The target is a META domain-containing protein from Micrococcales.

Target sequence: MHRRRSLLVIPATLSIGLASCASPAEPDWDTAQAQADAFIETAATSESSLGAGTWRATQSEEVPFDGVTLSYPAEARIEGISVACFGGGEASFGAMVRAESSWSGIDPFTLTCDSQPRTVPLAAPLEQISAIRLSGGVEDSAGAVIAAAVTGATE

Starting minibinder sequence: GVRVRVESNRLRLELDLEPGETVRVYQRVRGEELEHEVESSNSEPATTRVIVPAATEVLRIER

Folding the sequences together gives this model.
């Protein structure tokens, strides 16, 4: 199911859509994956690492988007999430966390797939987390590789 | 396939998963058996790579 959050509709200039270039070619998957691997390798050296992973983000007909879920049986306090996207174009990133028996999510936000790390805005540490689903997809490109890293402490 | 590499302080997983497939990794941490779950929600079969803090021992992996 396609989410129709108004935040995805930035420009009201419909006529500009006719001037859009063709969809970009597929990324260099090997290069993008190697860059993503280096990102999670570096992130995993932190003593506060709660895990990190990469996935290929492609156009998806279904929700949730492509991604990875990490589970914490002893529960965790998540203090930070860092994310980067590789391969060009743009992607949408989101996270959902499970506390007790309920899932709740952070609104998706746009990543430029230019290898720059971004910090996911959290108002406060996420407490008593038993799982985190890291997800992201692309709309206007053939794909990208997304990497994300979770920091905090286990209980 | 599932490929697992145990390094001194971390567990590296390379998982060739079908859409919606879940892999459970069981580790021993301080004498207790703990379960980690890695789930792919990719729309097509894909390799997912994950690095997590390592327990001292990987007991088994289940699909």
């Amino acid at each position: 199911m396609h989410r129709r959050r108004s935040l995805l509709v930035i420009p009201a200039t419909l006529s500009i859509g006719l001037a859009s270039c063709a969809s970009p070619a597929e990324p260099d998957w090997d290069t993008a994956q190697a860059q993503a691997d280096a990102f999670i390798e570096t992130a995993a050296t932190s003593e506060s690492s709660l895990g990190a992973g990469t996935w290929r983000a492609t156009q998806s007909e279904e929700v949730p988007f492509d991604g990875v879920t990490l589970s914490y049986p002893a529960e965790a306090r998540i203090e930070g999430i860092s994310v980067a996207c590789f391969g060009g174009g743009e992607a949408s990133f989101g996270a959902m966390v499970r506390a007790e028996s309920s899932w709740s999510g952070i609104d998706p936000f746009t990543l430029t797939c230019d290898s720059q790390p971004r910090t996911v805005p959290l108002a406060a540490p996420l407490e008593q987390i038993s799982a985190i689903r890291l997800s992201g997809g692309v709309e206007d490109s053939a794909g990208a590789v997304i990497a994300a890293a979770v920091t905090g402490a286990t209980e | 396939g599932v490929r697992v590499r145990v390094e001194s302080n971390r567990l590296r997983l390379e998982l060739d998963l079908e859409p919606g497939e879940t892999v459970r990794v069981y580790q021993r941490v301080r004498g207790e058996e703990l379960e980690h779950e890695v789930e792919s929600s990719n729309s097509e079969p894909a390799t997912t790579r994950v690095i997590v803090p390592a327990a001292t021992e990987v007991l088994r992996i289940e699909r």

All structures and binding effects here are computed rather than measured, so any of them may be mistaken.

Problem: What does the swap R10G do in the binder's second strand?

Solution: It is predicted to be harmful. Binder Arg10 forms a salt bridge with target Glu41 and a hydrogen bond to its backbone. Glycine has no side chain to do either, which may be why the variant cannot be placed reliably on the target. The starting design remains the running best.

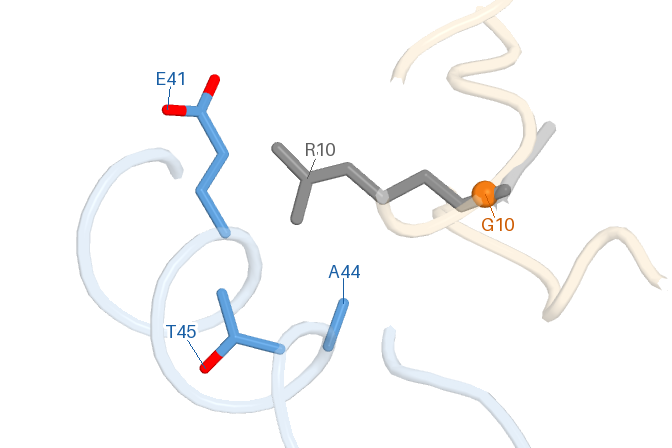
R10G is shown beside target Glu41, Ala44 and Thr45, with the old side chain gray, the new one orange and the target's residues blue. Throughout, dashed lines are the polar contacts of just the one model drawn; the description keeps to bonds found in a majority of the models.

Problem: How does V38A, in the fourth strand, fare?

Solution: This swap is predicted to be harmless, with no clear gain. Binder Val38 only grazes target Val68 and Thr69, and alanine only grazes Gly67, so the larger side chain seems to contribute little. The running best is unchanged.

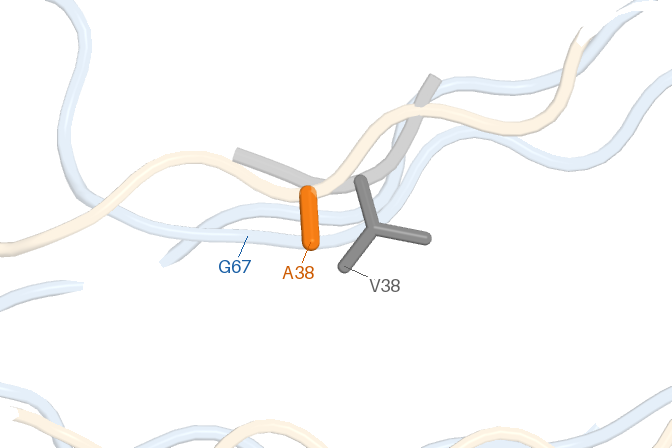
V38A is shown near target Gly67, with the old binder laid onto the new pose.

Problem: What happens when V38A is combined with S40R in the fourth strand and T48I in the fifth?

Solution: The result is a large predicted gain. Binder Ser40 merely brushes target Gly67, whereas the long, positive Arg40 forms a salt bridge with Asp66 and a hydrogen bond to the backbone of Arg56. Binder Thr48 lightly touches target Thr54 and Val68, while the nonpolar Ile48 rests against Trp55. Binder Ala38 remains marginal. Elsewhere, binder Val29 and Glu32 settle against target Pro73, and binder Leu34 against target Ser71.

V38A alone changes little, which points toward the other swaps, but their shares cannot be separated. All three enter the new running best.

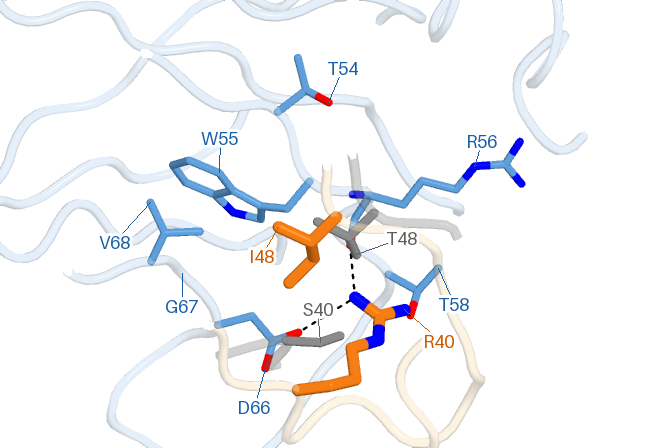
S40R and T48I are shown near target Trp55, Arg56 and Asp66, with the old binder laid onto the new pose.

Problem: What is the effect of Q27Y in the third strand together with H36A in the fourth?

Solution: The pair is predicted to be harmless. Binder His36 lies against target Leu70 and Ser71 and hydrogen-bonds to the Ser71 backbone, while alanine only skims Thr69 and Leu70. Binder Gln27 has no lasting contact, and tyrosine just reaches target Ser71.

New hydrogen bonds join binder Arg30 to target Thr154 and the backbones of binder Glu35 and target Ser71. However, binder Val29 leaves target Pro73, and binder Glu7 approaches the like charge of target Glu41. These changes may cancel out. Neither swap is kept.

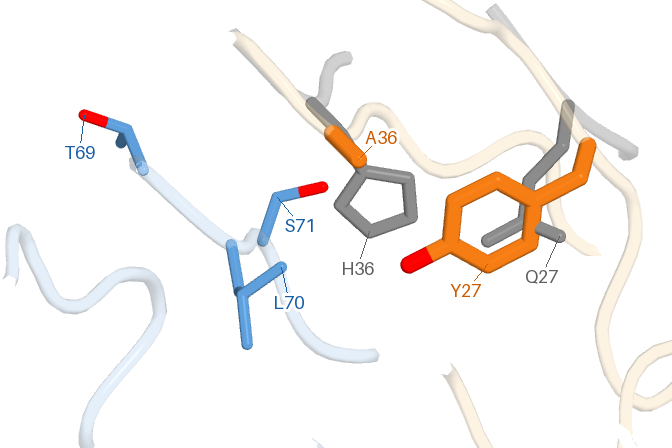
H36A and Q27Y are shown with target Thr69, Leu70 and Ser71.

Problem: How does H36A fare alongside the loop swap N9D?

Solution: This variant is a large predicted loss, and it has no dependable placement on the target. It gives up the ring that binder His36 sets against target Leu70 and Ser71, and adds a negative charge where binder Asn9 has no regular contact. Either swap could be responsible, and both are dropped.

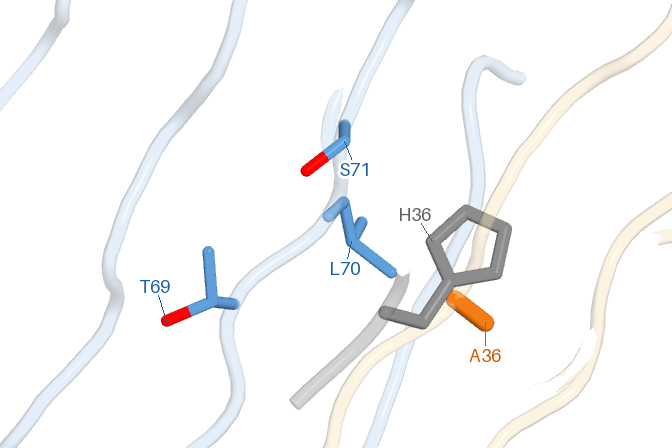
H36A is shown beside target Thr69, Leu70 and Ser71.

Problem: What does V52H do in the fifth strand?

Solution: It is predicted to be very harmful. Binder Val52 makes only glancing contact with target Gly51 and Leu70, yet with histidine no convincing complex emerges. A larger, more polar ring may fit poorly here, or may support the strand less well than valine. Val52 stays.

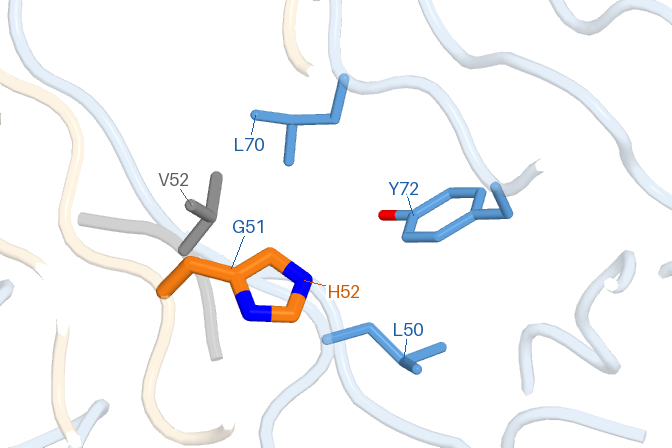
V52H is shown among target Leu50, Gly51, Leu70 and Tyr72.

Problem: What does Q27Y do on its own?

Solution: A large predicted loss follows. Binder Gln27 has no persistent contact with the target, and the tyrosine variant's position is uncertain. The contacts explain neither this result nor why the same swap is tolerated alongside H36A. The running best keeps glutamine.

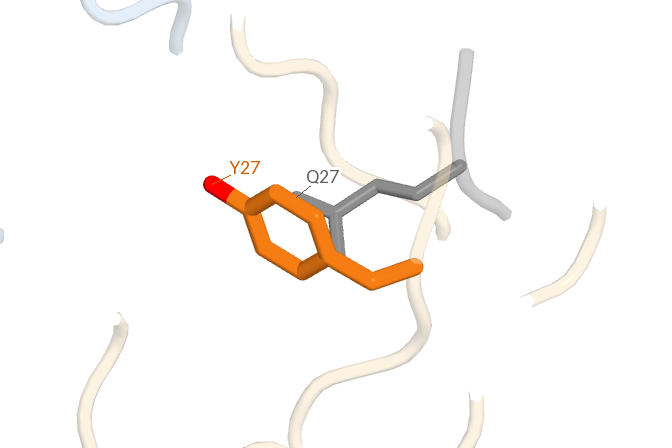
Q27Y is shown with no target residue close enough to draw.

Problem: How does I48V, in the fifth strand, compare with the running best?

Solution: It is predicted to be helpful. Binder Ile48 presses against target Trp55, whereas valine, one carbon smaller, lightly touches Thr54, Trp55 and Val68. Lighter contact does not obviously explain a gain. Perhaps valine keeps the branched, nonpolar character that suits a strand while fitting more easily. The variant becomes the running best.

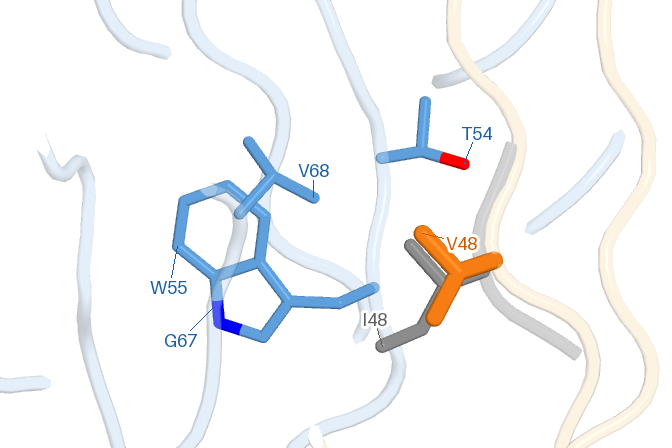
I48V is shown near target Thr54, Trp55 and Val68.

Problem: What does Q27Y do now that the binder carries Val48?

Solution: Again it is predicted to be very harmful, and it is discarded. Binder Gln27 has no regular target contact to lose, but the variant cannot be placed with confidence. The bulky ring might disturb the binder's own structure, though the contacts do not show this.

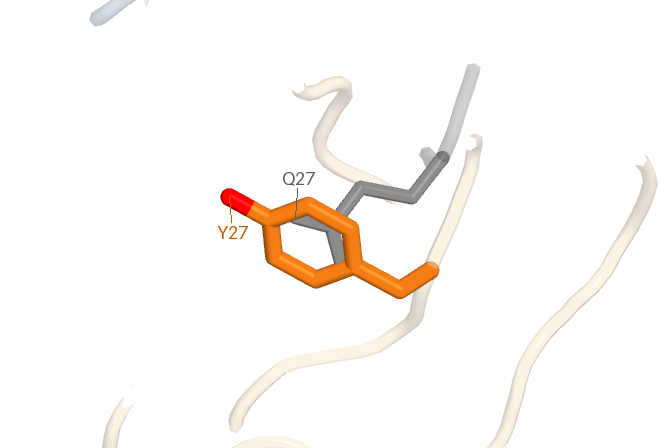
Q27Y is shown without target residues, as none lies near enough.

Problem: What is the effect of H36A alone?

Solution: It brings a large predicted loss, leaving no well-defined complex. Alanine cannot reproduce the way binder His36 lies against target Leu70 and Ser71 while hydrogen-bonding to the Ser71 backbone. Histidine therefore seems valuable and is retained, although the earlier pairing with Q27Y suggests that some settings can compensate for its removal.

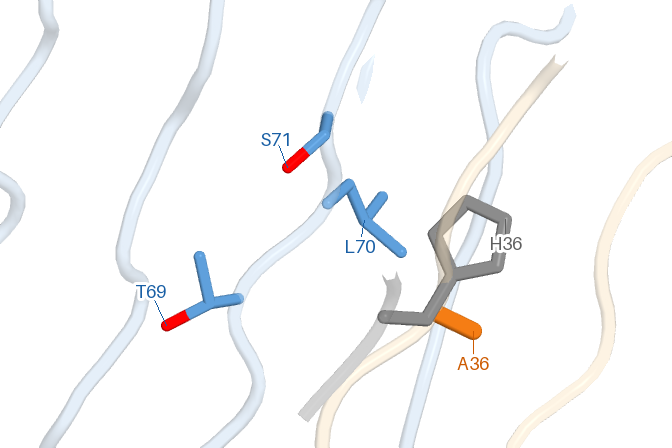
H36A is shown next to target Thr69, Leu70 and Ser71.

Problem: How does L34A, in the fourth strand, fare?

Solution: This swap is predicted to be very harmful. Binder Leu34 spreads across target Ser71, Tyr72 and Pro73, while alanine reaches only Pro73. Binder Val29 also loses its contact with that proline. Added packing of binder Arg40 against target Asp66, and of binder Ile51 against target Glu41, does not make up the difference. Leucine's nonpolar bulk probably helps cover this patch, and it stays.

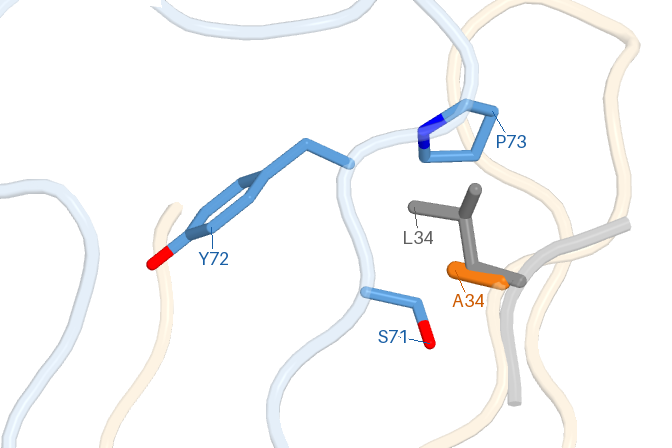
L34A is shown beside target Ser71, Tyr72 and Pro73.

Problem: What happens when Q27Y is paired with the loop swap T56D?

Solution: The pair is a large predicted loss. Neither position holds a target contact before or after, but the interface shifts. Binder Val29 and Glu32 come away from target Pro73, and binder Leu34 from target Ser71. Binder Glu35 and Ser41 gain hydrogen bonds to the backbones of target Ser71 and Pro64, respectively, and binder Arg40 leans against target Asp66. The lost packing may outweigh these additions. Neither swap is carried forward.

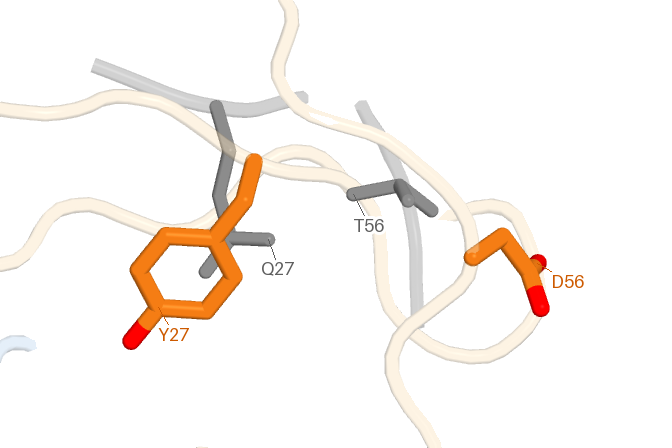
Q27Y and T56D are shown with no target residue close enough to draw.

Problem: What do R12I in the second strand and E39P and R40I in the fourth do together?

Solution: They are predicted to be very harmful, and no reliable arrangement with the target is found. Binder Arg12, Glu39 and Arg40 form salt bridges with target Glu41, Arg133 and Asp66, respectively, and all the replacements are uncharged. Proline also lacks a backbone amide hydrogen, which could disrupt the pairing of binder position 39 with target Gly67. No single swap can be blamed, and the running best stands.

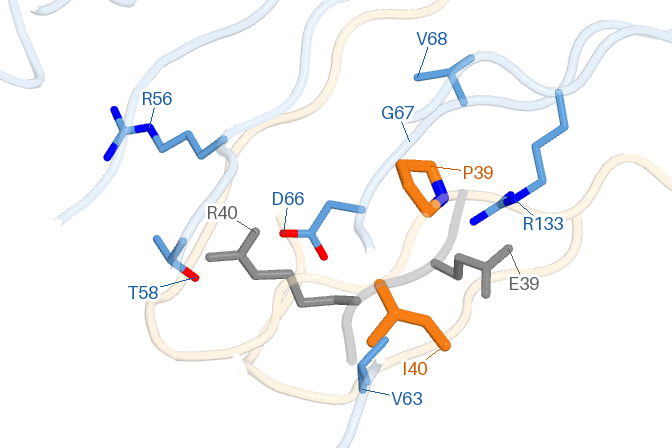
R40I and E39P are shown near target Arg56, Asp66, Gly67 and Arg133.

Problem: How do E33T and R40S in the fourth strand fare with V48I in the fifth?

Solution: The outcome is a large predicted loss, with the binder's placement unresolved. Binder Glu33 has no lasting target contact, and Ile48 is accommodated in an earlier running best, though it does less well than valine. Suspicion thus falls on the short, neutral Ser40, which is unlikely to replace arginine's links to target Asp66 and Arg56. The variant does not isolate that swap, however, and all three are dropped.

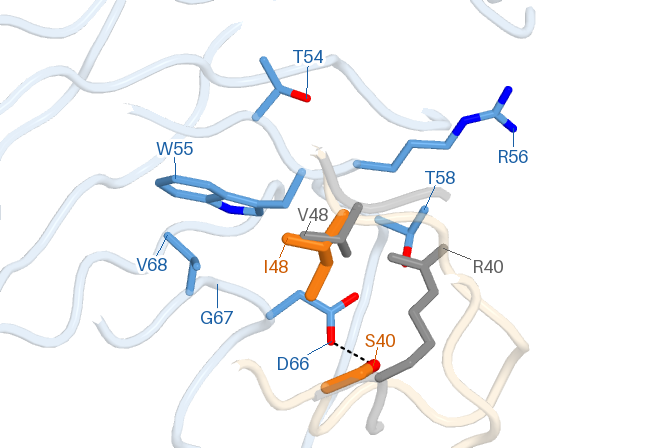
V48I and R40S are shown near target Trp55, Arg56 and Asp66.

Problem: What is the effect of A38I in the fourth strand with V50I and I51Y in the fifth?

Solution: This combination is predicted to be very harmful. Binder Ala38 brushes target Gly67 and Val68, and binder Val50 skims target Ala52, Gly53, Val68 and Leu70. Binder Ile51 nestles against Ile40 and Ala44 on the target's helix while pairing with the Ala52 backbone. Every swap adds bulk, so crowding may be why no credible complex forms, though its source is unclear. None is kept.

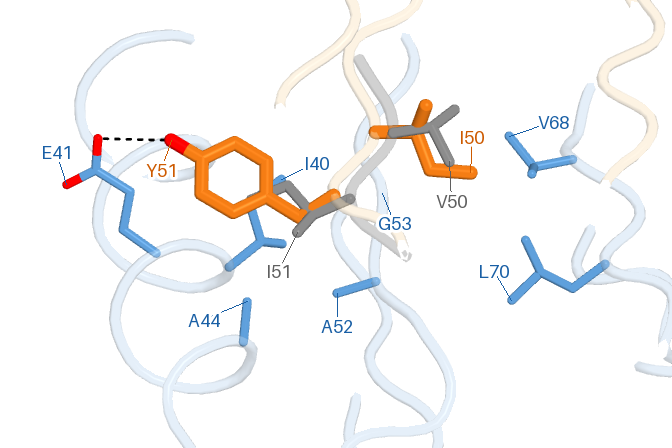
I51Y and V50I are shown among target Ile40, Ala44, Ala52 and Leu70.

Problem: What does V6I do in the first strand?

Solution: It causes a large predicted loss. Neither valine nor isoleucine keeps contact with the target here. Even so, binder Val29 and Leu34 lose their packing against target Pro73, and binder Asn42 loses a hydrogen bond to the backbone of target Thr58. The extra carbon may act indirectly by altering the binder's shape. Val6 remains.

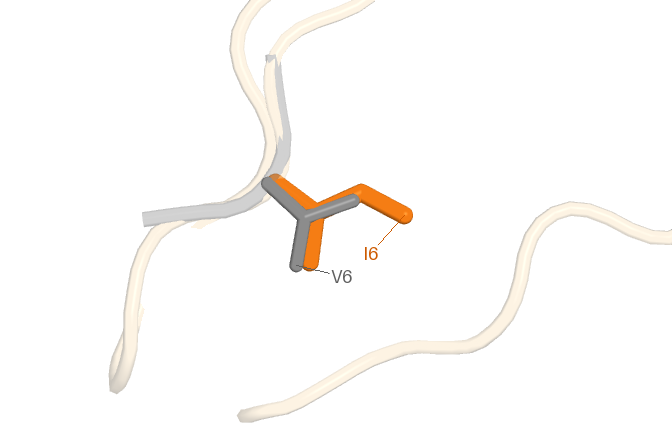
V6I is shown with no target residue near enough to appear.

Problem: What happens with R12W in the second strand and R49L in the fifth?

Solution: Together they are predicted to be very harmful. Binder Arg12 forms a salt bridge with target Glu41. Binder Arg49 forms one with target Asp37, hydrogen-bonds to Gln33 and pairs with the Thr54 backbone. Hydrophobic replacements cannot match the acidic face of this helix, a plausible reason why the variant finds no settled position. Their separate effects are unknown, and both arginines stay.

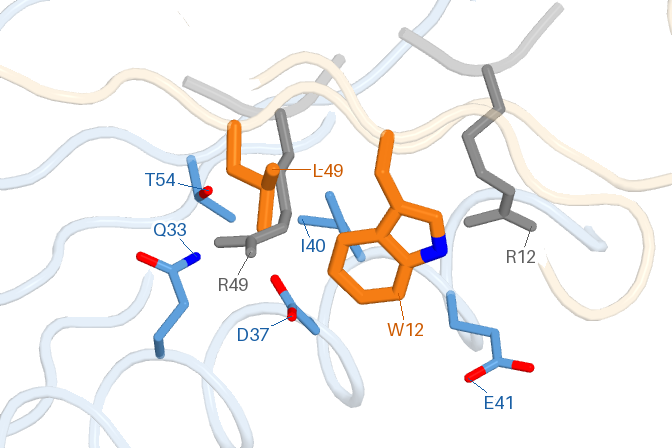
R49L and R12W are shown near target Gln33, Asp37, Glu41 and Thr54.

Problem: How do E35V and E39F, both in the fourth strand, fare?

Solution: They give a predicted gain. Binder position 35 keeps its backbone hydrogen bond to target Ser71, and position 39 keeps its backbone pairing with target Gly67. Binder Phe39 gives up glutamate's salt bridge with target Arg133 but lies against Phe65, Asp66, Gly67, Val68, Arg133 and Ser135. Binder Glu37 also gains packing and a hydrogen bond with target Thr69, while binder His36 eases off target Leu70.

The ring's broad contact may be worth more than the salt bridge, and valine may steady the strand, but neither swap is tested alone. Both join the running best.

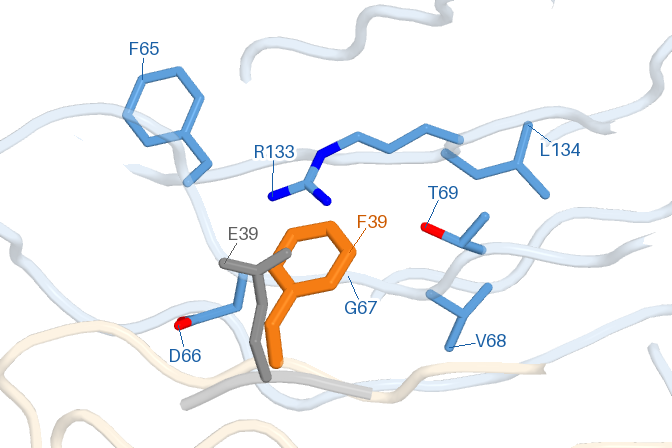
E39F is shown among target Phe65, Asp66, Gly67, Val68 and Arg133.

Problem: What does E37T do in the fourth strand?

Solution: It is predicted to be harmful. Binder Thr37 preserves glutamate's backbone pairing and additional hydrogen bond with target Thr69, but loses the packing there and the salt bridge with target Arg133. Binder His36 regains its contact with target Leu70, apparently without compensating. Glutamate's reach and charge seem to matter, so it stays.

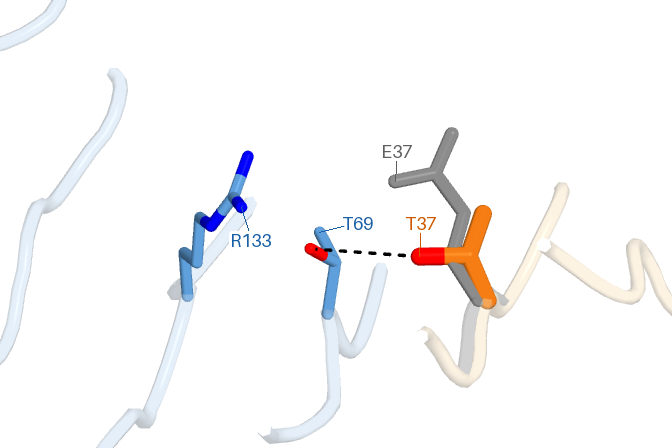
E37T is shown beside target Thr69 and Arg133.

The best design overall is the variant that adds E35V and E39F. Relative to the start it carries E35V, V38A, E39F, S40R and T48V, for a large predicted gain and a confidently modelled interface.

Final sequence: GVRVRVESNRLRLELDLEPGETVRVYQRVRGEELVHEAFRSNSEPATVRVIVPAATEVLRIER

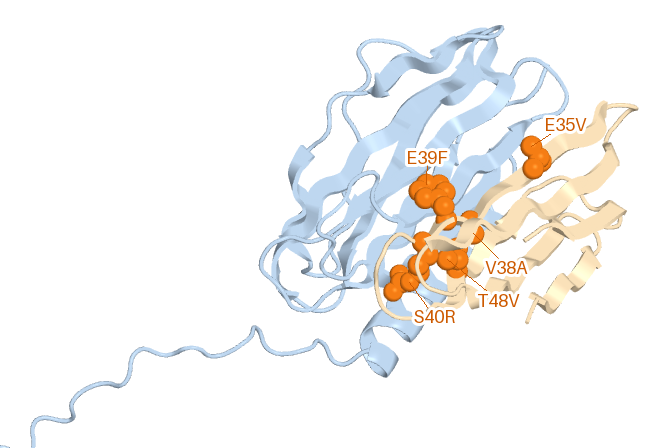
The whole final complex is shown with the target pale blue, the binder pale orange and the side chains that differ from the start as orange spheres.

The predictions favor a binder whose strands form backbone hydrogen bonds with two stretches of the target. Binder positions 35, 37 and 39 meet target Ser71, Thr69 and Gly67, while binder positions 49 and 51 meet target Thr54 and Ala52. Around this frame they favor long side chains of complementary charge: arginines at binder positions 10 and 12 for target Glu41, at 49 for Asp37 and at 40 for Asp66, and glutamate at 37 for Arg133.

They also favor packing matched to each patch, although some preferences rest only on combined swaps. Binder Leu34, helped by Val29 and Glu32, covers the area around target Pro73, and binder His36 offers target Ser71 a ring that can hydrogen-bond. An aromatic ring at binder position 39 suits the surface by target Phe65 and Arg133, and nonpolar binder Ile51 suits target Ile40 and Ala44. At binder position 48 valine is preferred to isoleucine, and at 38 alanine is enough.

The predictions argue against stripping away the interface arginines, shortening binder Leu34, His36 or Glu37 alone, or placing histidine at 52. Proline at 39 and added bulk at 38, 50 and 51 are suspect as well. Even binder positions with little or no target contact need care, since isoleucine at 6 and, in most settings, tyrosine at 27 come with large predicted losses.